Designing a nanobody against pyridoxamine 5'-phosphate oxidase

The target was pyridoxamine 5'-phosphate oxidase, an enzyme that makes the active form of vitamin B6. The site was a stretch of helix near its N-terminus, together with the start of the following loop.

Target sequence: MIEINNLNNSKPYDLFQKYYDKACINKQSNVDAILVSSFNNLDNEVNSRFVNLKYIINNEWIFFSNYQSQKSKDFDTHNQIAANLYWNSIHLQIRIKANIFKTKKDFSDIHFKKRSHKKNILALSSMQSKTIDNYNSVVDNYNKALKLKENNLSRPEYWGGYSFIPYYFEFWSGNEYRLNKREVFENKDGLWNNYILQP

Starting nanobody sequence: QVQLQESGGGLVQAGGSLRLSCAASGYTLGIKLMGWYRQAPGKEREFVAAIARSGYTRYADSVKGRFTISRDNAKNTVYLQMNSLKPEDTAVYYCAADLRYDVDNMDYWGQGTQVTVSS

Folding the sequences together gives this model.
């Protein structure tokens, strides 16, 4: 589930909240799974992956990651991203364009303490996006870290939060007649413009 | 830590209308979903209608078009307008509230109010 606090009062956020409630009531699987697409300006490549969206605070959308991962390398070269939510239980896509940055350290420290011990052991025992000889070595590294029984784990400097601020929303709604509704909100200089796109 | 108080039940003739109310008190800031359930004698409790804080609504198929759920966020109160009542609508109606969106396992329950529909 996404923790939503002091949600922005603008029209795209009102519409988002209504769709989020609808998706949750209809038991949308992985409702917090969001596809993030990033561009690496050094490699001239696009990369995509699902992340777990943890918070929306006002207009900041927040997930957590290893700062040494491929996605983080992409963000260092180019801070504009695309993101997508797909809630098939309600026939909805939410297509997002945003700018991304690291969260404040204090916020990342607080969230790390809330996480389960097993998730924090995995974050500390893995070099995300680095090659490893085989999958059994991944399991062995995790099991070694888990056996240590120490519960007072500090957040490593290489793990923390990213915030992104949407400036474009497209609410893509499917129906049985395939006359898809595409309602767009685009922020320009602090003002949201609203328009409809053809299917 | 949430208390729910139903009102508005009673006896009505088939084809008639009733309006149920449910006021929530206590820790209401965490409520994501409020709804109505009913239990007829000798039957399991069943879902009737739910409304999220945003105003999104869901209905059981058996009441669609006849019942309308609404809410007043300022008063933490939900309403169930029941029109075109049938004898099979006779039941104890329970208000429920949830801190999550789980219509199958609501966190808090009222004591219920009797609705009786005569033929």

All structures and outcomes here came from computational prediction, not measurement, and real binding may differ. Positions are numbered sequentially along each chain, not by an antibody scheme.

In the starting model, target D21 lay against binder A52, S54, Y56 and Y101 and formed hydrogen bonds with S54 and Y101. One helical turn along, the hydrophobic target I25 was covered by binder L33 of CDR1, Y56 of CDR2 and Y101 of CDR3. Binder D104 formed a salt bridge with K27 in the target's loop. Each design was made from the best one so far, the incumbent, and compared with it. All substitutions were in the binder.

Design 1. R was changed to K at position 58, in CDR2. Predicted binding strength seemed higher than for the starting design. The arginine had only grazed target I25, whereas the lysine packed against it. Both carry a positive charge, so the gain probably came from shape, with lysine's slimmer chain settling more easily against the isoleucine. This design became the incumbent.

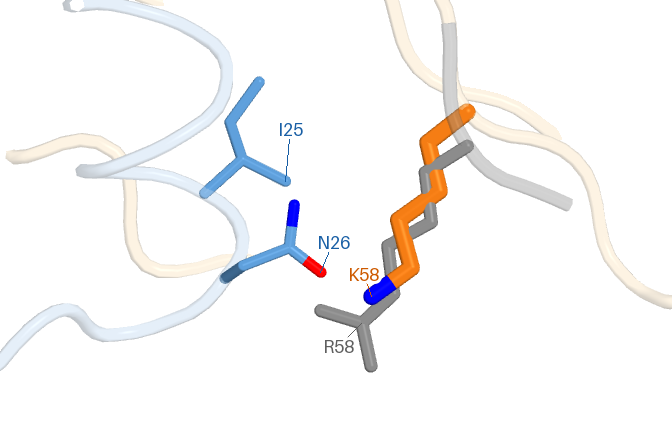
R to K at position 58 beside target I25 and N26, with the old side chain in gray, the new one in orange and target residues in blue. Only one of the repeated predictions is pictured each time, with dashes for its possible hydrogen bonds; the text goes by what most predictions agree on, which may be fewer bonds.

Design 2. Y to D at position 56, in CDR2, was combined with D to E at position 104, in CDR3. The predicted outcome, relative to the incumbent, was a large loss. Y56 had rested on target D21, K22 and I25, and D104 had paired with target K27. The variant could not be placed reliably on the target, so its contacts were unknown, and this design alone could not separate the two substitutions. Neither was kept.

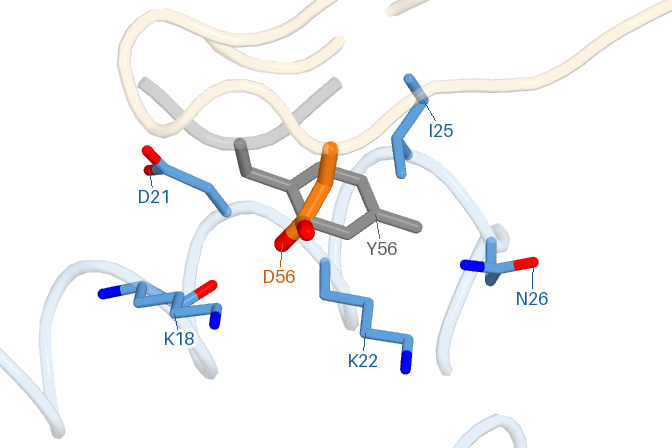
Y to D at position 56, with target K18, D21, K22, I25 and N26.

Design 3. Y to D at position 56 was made alone. The modelled interaction with the target suffered greatly. Again no dependable binding arrangement emerged, so this substitution was damaging even without the change at position 104. Aspartate probably lacked the ring's broad packing surface and also brought a negative charge close to target D21. Y56 stayed.

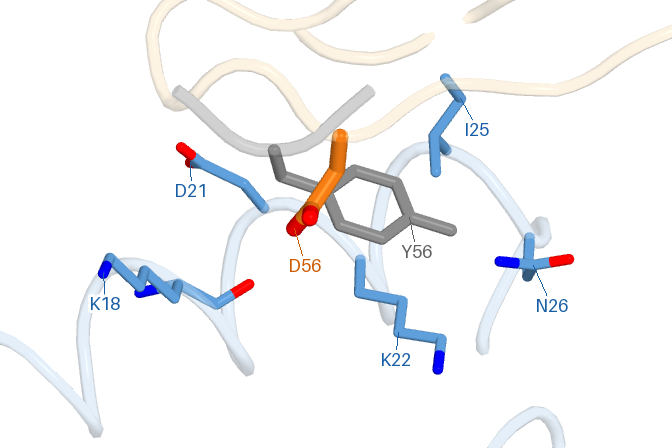
Y to D at position 56 as a single substitution, near target D21, K22 and I25.

Design 4. S was changed to D at position 54, in CDR2. The binder's predicted hold on the target was much weaker. The serine had fitted against target Q17 and K18 while hydrogen bonding to target D21 through both backbone and side chain. The variant's position was uncertain, but replacing a hydroxyl with a carboxylate beside D21 plausibly turned attraction into repulsion. S54 was retained.

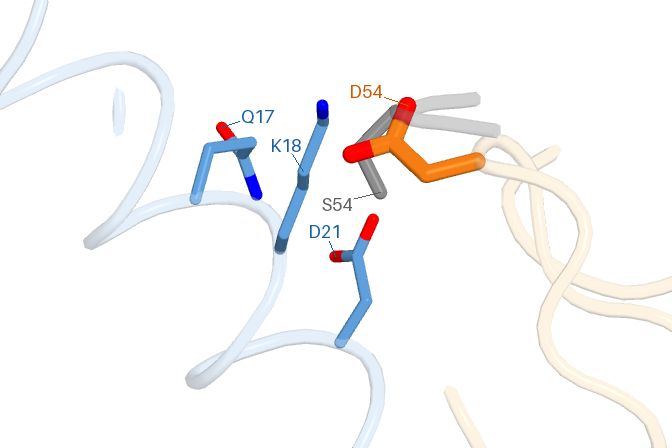
S to D at position 54, with target Q17, K18 and D21.

Design 5. K to I at position 58 was paired with Y to I at position 101, in CDR3. Judged against the incumbent, the pair was predicted to confer greatly diminished binding. K58 had lain against target I25, and Y101 had touched target M1, D21, C24 and I25, with a hydrogen bond to D21. No trustworthy complex was obtained. Isoleucine branches close to the backbone and may have fitted poorly at either position, but neither substitution could be singled out. Both were dropped.

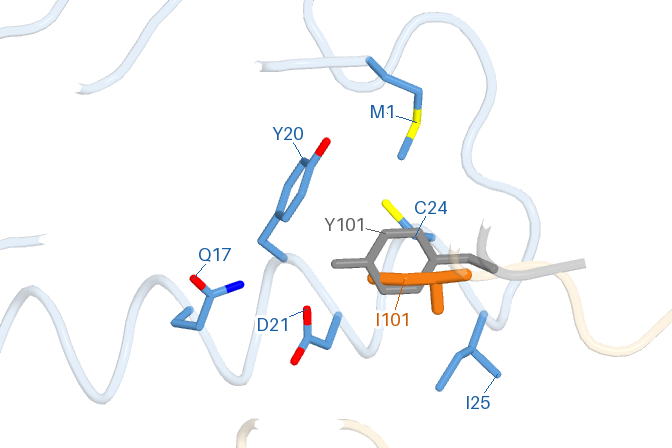
Y to I at position 101, with target M1, Y20, D21, C24 and I25.

Design 6. S to L at position 54 came with D to N at position 102, in CDR3. Predicted binding strength seemed far lower than for the incumbent. The new contacts could not be established. Leucine had no hydroxyl to offer target D21 and may have crowded target Q17 and K18, while asparagine removed a negative charge that had just brushed target K27. Either could have contributed, and the incumbent stood.

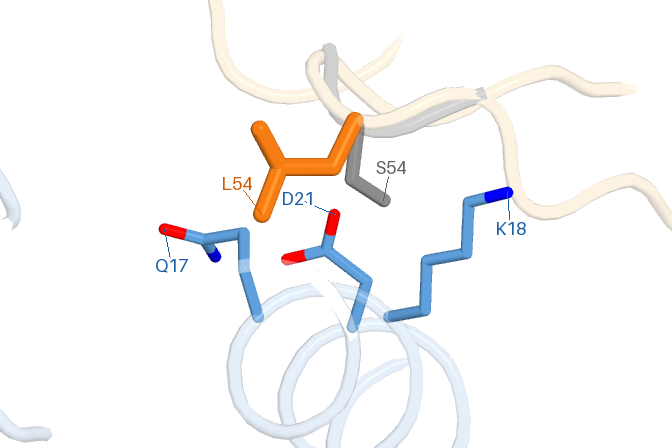
S to L at position 54, overlaid on the earlier design's pose, with target Q17, K18 and D21.

Design 7. D to G at position 98 and V to I at position 103 were made together in CDR3. Against the incumbent, the computed outcome was a gain. Local contacts did not explain it: position 98 had no lasting contact with the target before or after, and position 103 only skimmed target I25 in both. Elsewhere, binder K58 gained a hydrogen bond to target N26, so a change in the loop may have adjusted how the nanobody sat. Both substitutions passed into the new incumbent, with the credit undivided.

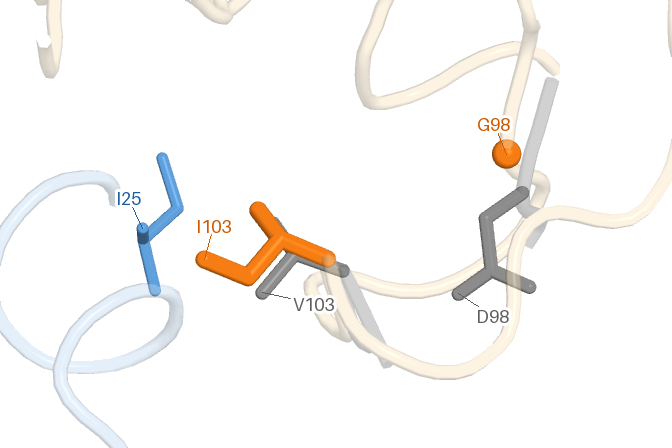
V to I at position 103 and D to G at position 98, with target I25.

Design 8. S to D at position 54 was combined with Y to L at position 101. The predicted interaction suffered badly. Both original residues had hydrogen bonded to target D21, and the variant found no convincing placement. Since aspartate at position 54 had been very harmful alone in design 4, this result said little about the leucine. The pair was discarded.

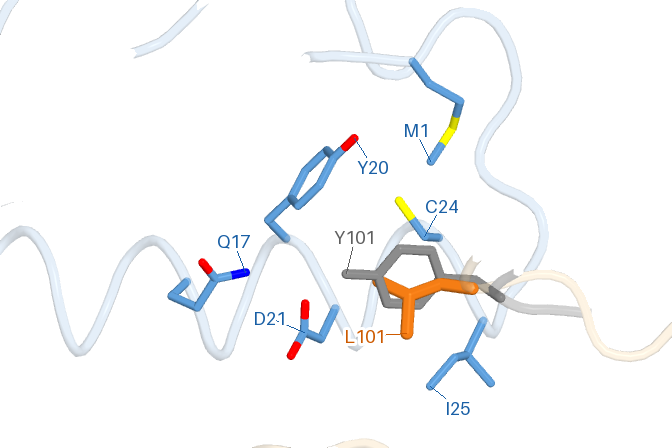
Y to L at position 101, with target M1, Y20, D21, C24 and I25.

Design 9. I was changed to P at position 103. The binder's modelled hold on the target was weaker. Proline made only glancing contact with target I25, as isoleucine had, but the hydrogen bond from binder K58 to target N26 disappeared. Proline restricts the backbone and may have reshaped CDR3 enough to shift other parts of the interface. I103 stayed.

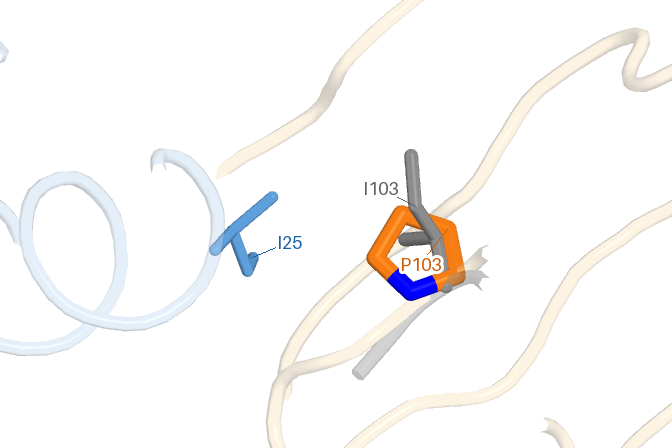
I to P at position 103, with target I25.

Design 10. Y to L at position 101 was made alone. Judged against the incumbent, it conferred improved predicted binding. Leucine gave up the tyrosine's contact with target M1 and its hydrogen bond to target D21, but still packed against D21, C24 and I25 and now reached target Y20. Binder K58 regained close contact with target I25 and binder D102 formed a salt bridge with target K27, although binder S54 lost its backbone hydrogen bond to D21. A compact hydrophobic side chain apparently suited this face of the helix well enough to outweigh the lost bonds. This design became the incumbent, and it suggested that the aspartate in design 8 had masked a useful substitution.

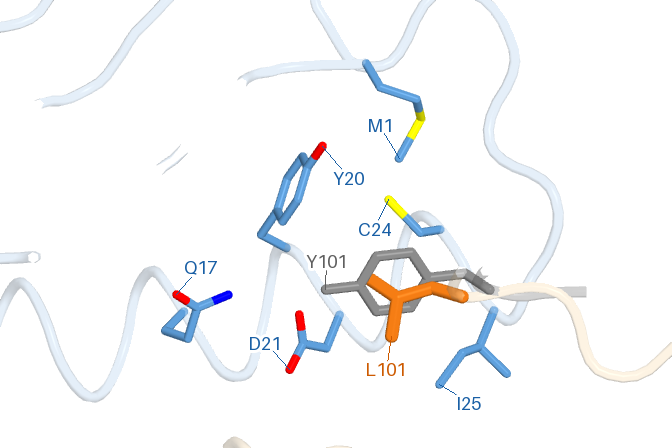
Y to L at position 101 as a single substitution, near target M1, Y20, D21, C24 and I25.

Design 11. A to K at position 52, in CDR2, was paired with L to R at position 101. Computed binding strength seemed far lower than for the incumbent. A52 had sat against target D21, and L101 against target Y20, D21, C24 and I25, but the variant had no reliable fit. Positive charges might look attractive near D21, yet one or both long side chains probably could not be accommodated in these closely packed positions. Neither was kept.

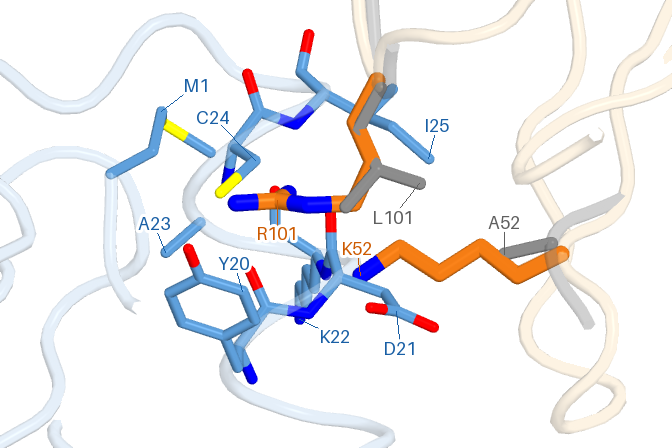
L to R at position 101 and A to K at position 52, overlaid on the earlier design's pose, with target Y20, D21, C24 and I25.

Design 12. S was changed to N at position 54. The expected outcome, compared with the incumbent, was a large loss. The serine had touched target Q17 and K18 and hydrogen bonded to target D21, while the asparagine's contacts remained unresolved. Asparagine is neutral and can donate hydrogen bonds, so size or geometry seemed to matter here as well as charge. S54 stayed.

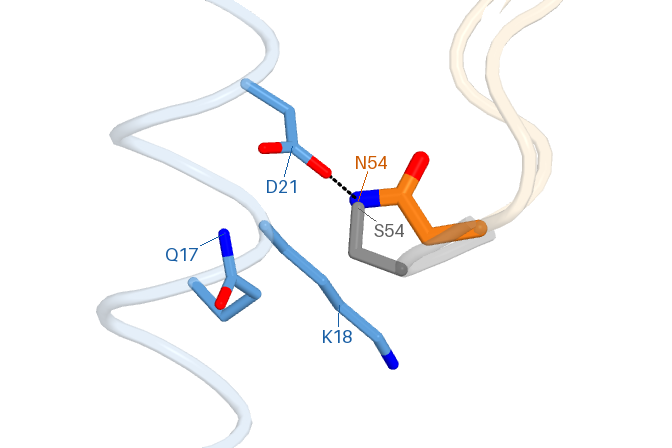
S to N at position 54, with target Q17, K18 and D21.

Design 13. Y was changed to V at position 56. The modelled interaction suffered severely. In the incumbent, the tyrosine covered target D21, K22 and I25 and hydrogen bonded to target N26. Valine touched target K18, D21 and K22 but reached neither I25 nor N26. Binder I103 gained contact with target K27, but binder S54 left target Q17 and K18, and binder D102 lost its salt bridge. Together with design 3, this suggested that the position needed the reach of tyrosine, which was retained.

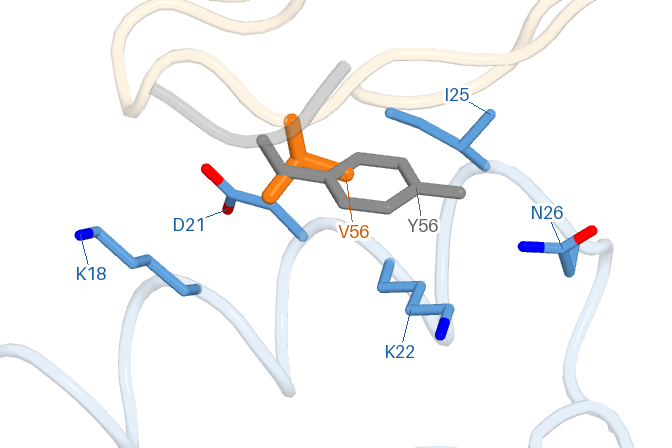
Y to V at position 56, with target K18, D21, K22, I25 and N26.

Design 14. S was changed to G at position 54. The binder's predicted hold was far weaker. Glycine made a backbone hydrogen bond to target D21, but the side-chain bond and the packing against target Q17 and K18 were gone. Being small was apparently not enough, and the incumbent stood.

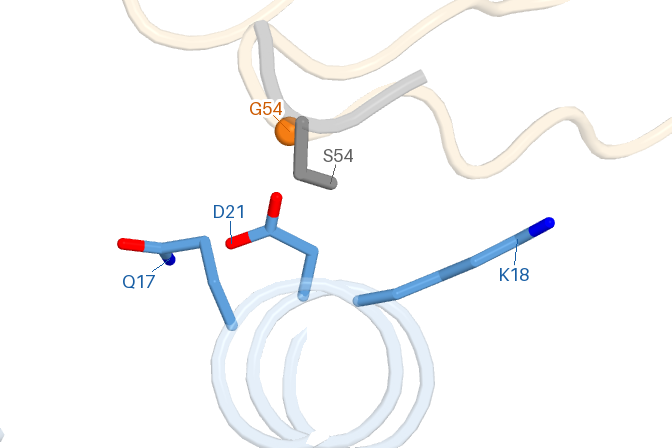
S to G at position 54, with target Q17, K18 and D21.

Design 15. S was changed to T at position 54. Judged against the incumbent, this conferred sharply diminished binding in the prediction. Threonine kept the hydrogen bond to target D21 and packed against target Q17 and D21, but lost target K18. The salt bridge between binder D102 and target K27 also disappeared. The extra methyl group may have nudged the nanobody out of position despite the preserved hydroxyl. Serine was kept.

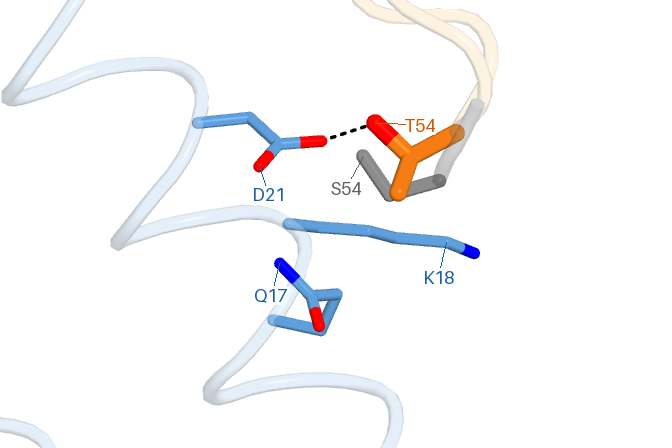
S to T at position 54, with target Q17, K18 and D21.

Design 16. K was changed to Q at position 58. Predicted binding strength seemed lower than for the incumbent. Glutamine preserved the hydrogen bond to target N26, but neither it nor binder L33 now packed against target I25. Lysine's advantage probably lay in doing both jobs, with its hydrocarbon chain on I25 and its amine at N26. K58 stayed.

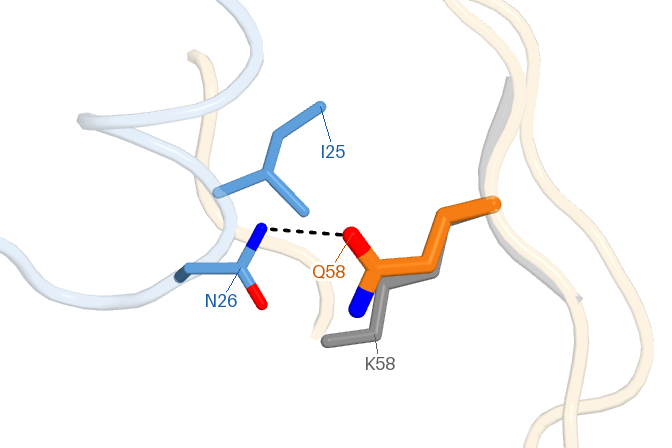
K to Q at position 58, with target I25 and N26.

The best overall was design 10, which carried R to K at position 58, D to G at position 98, Y to L at position 101 and V to I at position 103. It was predicted to bind far better than the starting design, and its interface was modelled with moderate confidence.

Final nanobody sequence: QVQLQESGGGLVQAGGSLRLSCAASGYTLGIKLMGWYRQAPGKEREFVAAIARSGYTKYADSVKGRFTISRDNAKNTVYLQMNSLKPEDTAVYYCAAGLRLDIDNMDYWGQGTQVTVSS

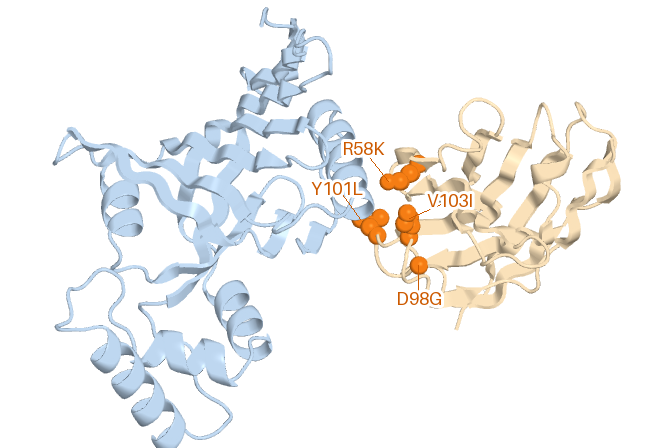
The whole final complex, with the target in pale blue, the binder in pale orange and the side chains that differ from the start as orange spheres.

The predictions favored a binder that fitted closely around target D21 and I25. In CDR2, that meant serine at position 54 to offer D21 a compact hydroxyl, tyrosine at 56 to stretch from D21 to target N26, and lysine at 58 to contact both I25 and N26. In CDR3, they favored hydrophobic leucine at 101 against target Y20, C24 and I25, and glycine at 98 with isoleucine at 103 as a pair. Binder L33 and A52 completed the packing, and the acidic D102 and D104 paired with target K27, although none of these was tested alone.

The predictions argued against a larger, acidic or absent side chain at position 54, a short one at 56, arginine or glutamine at 58, proline at 103, and long basic residues at 52 and 101 together.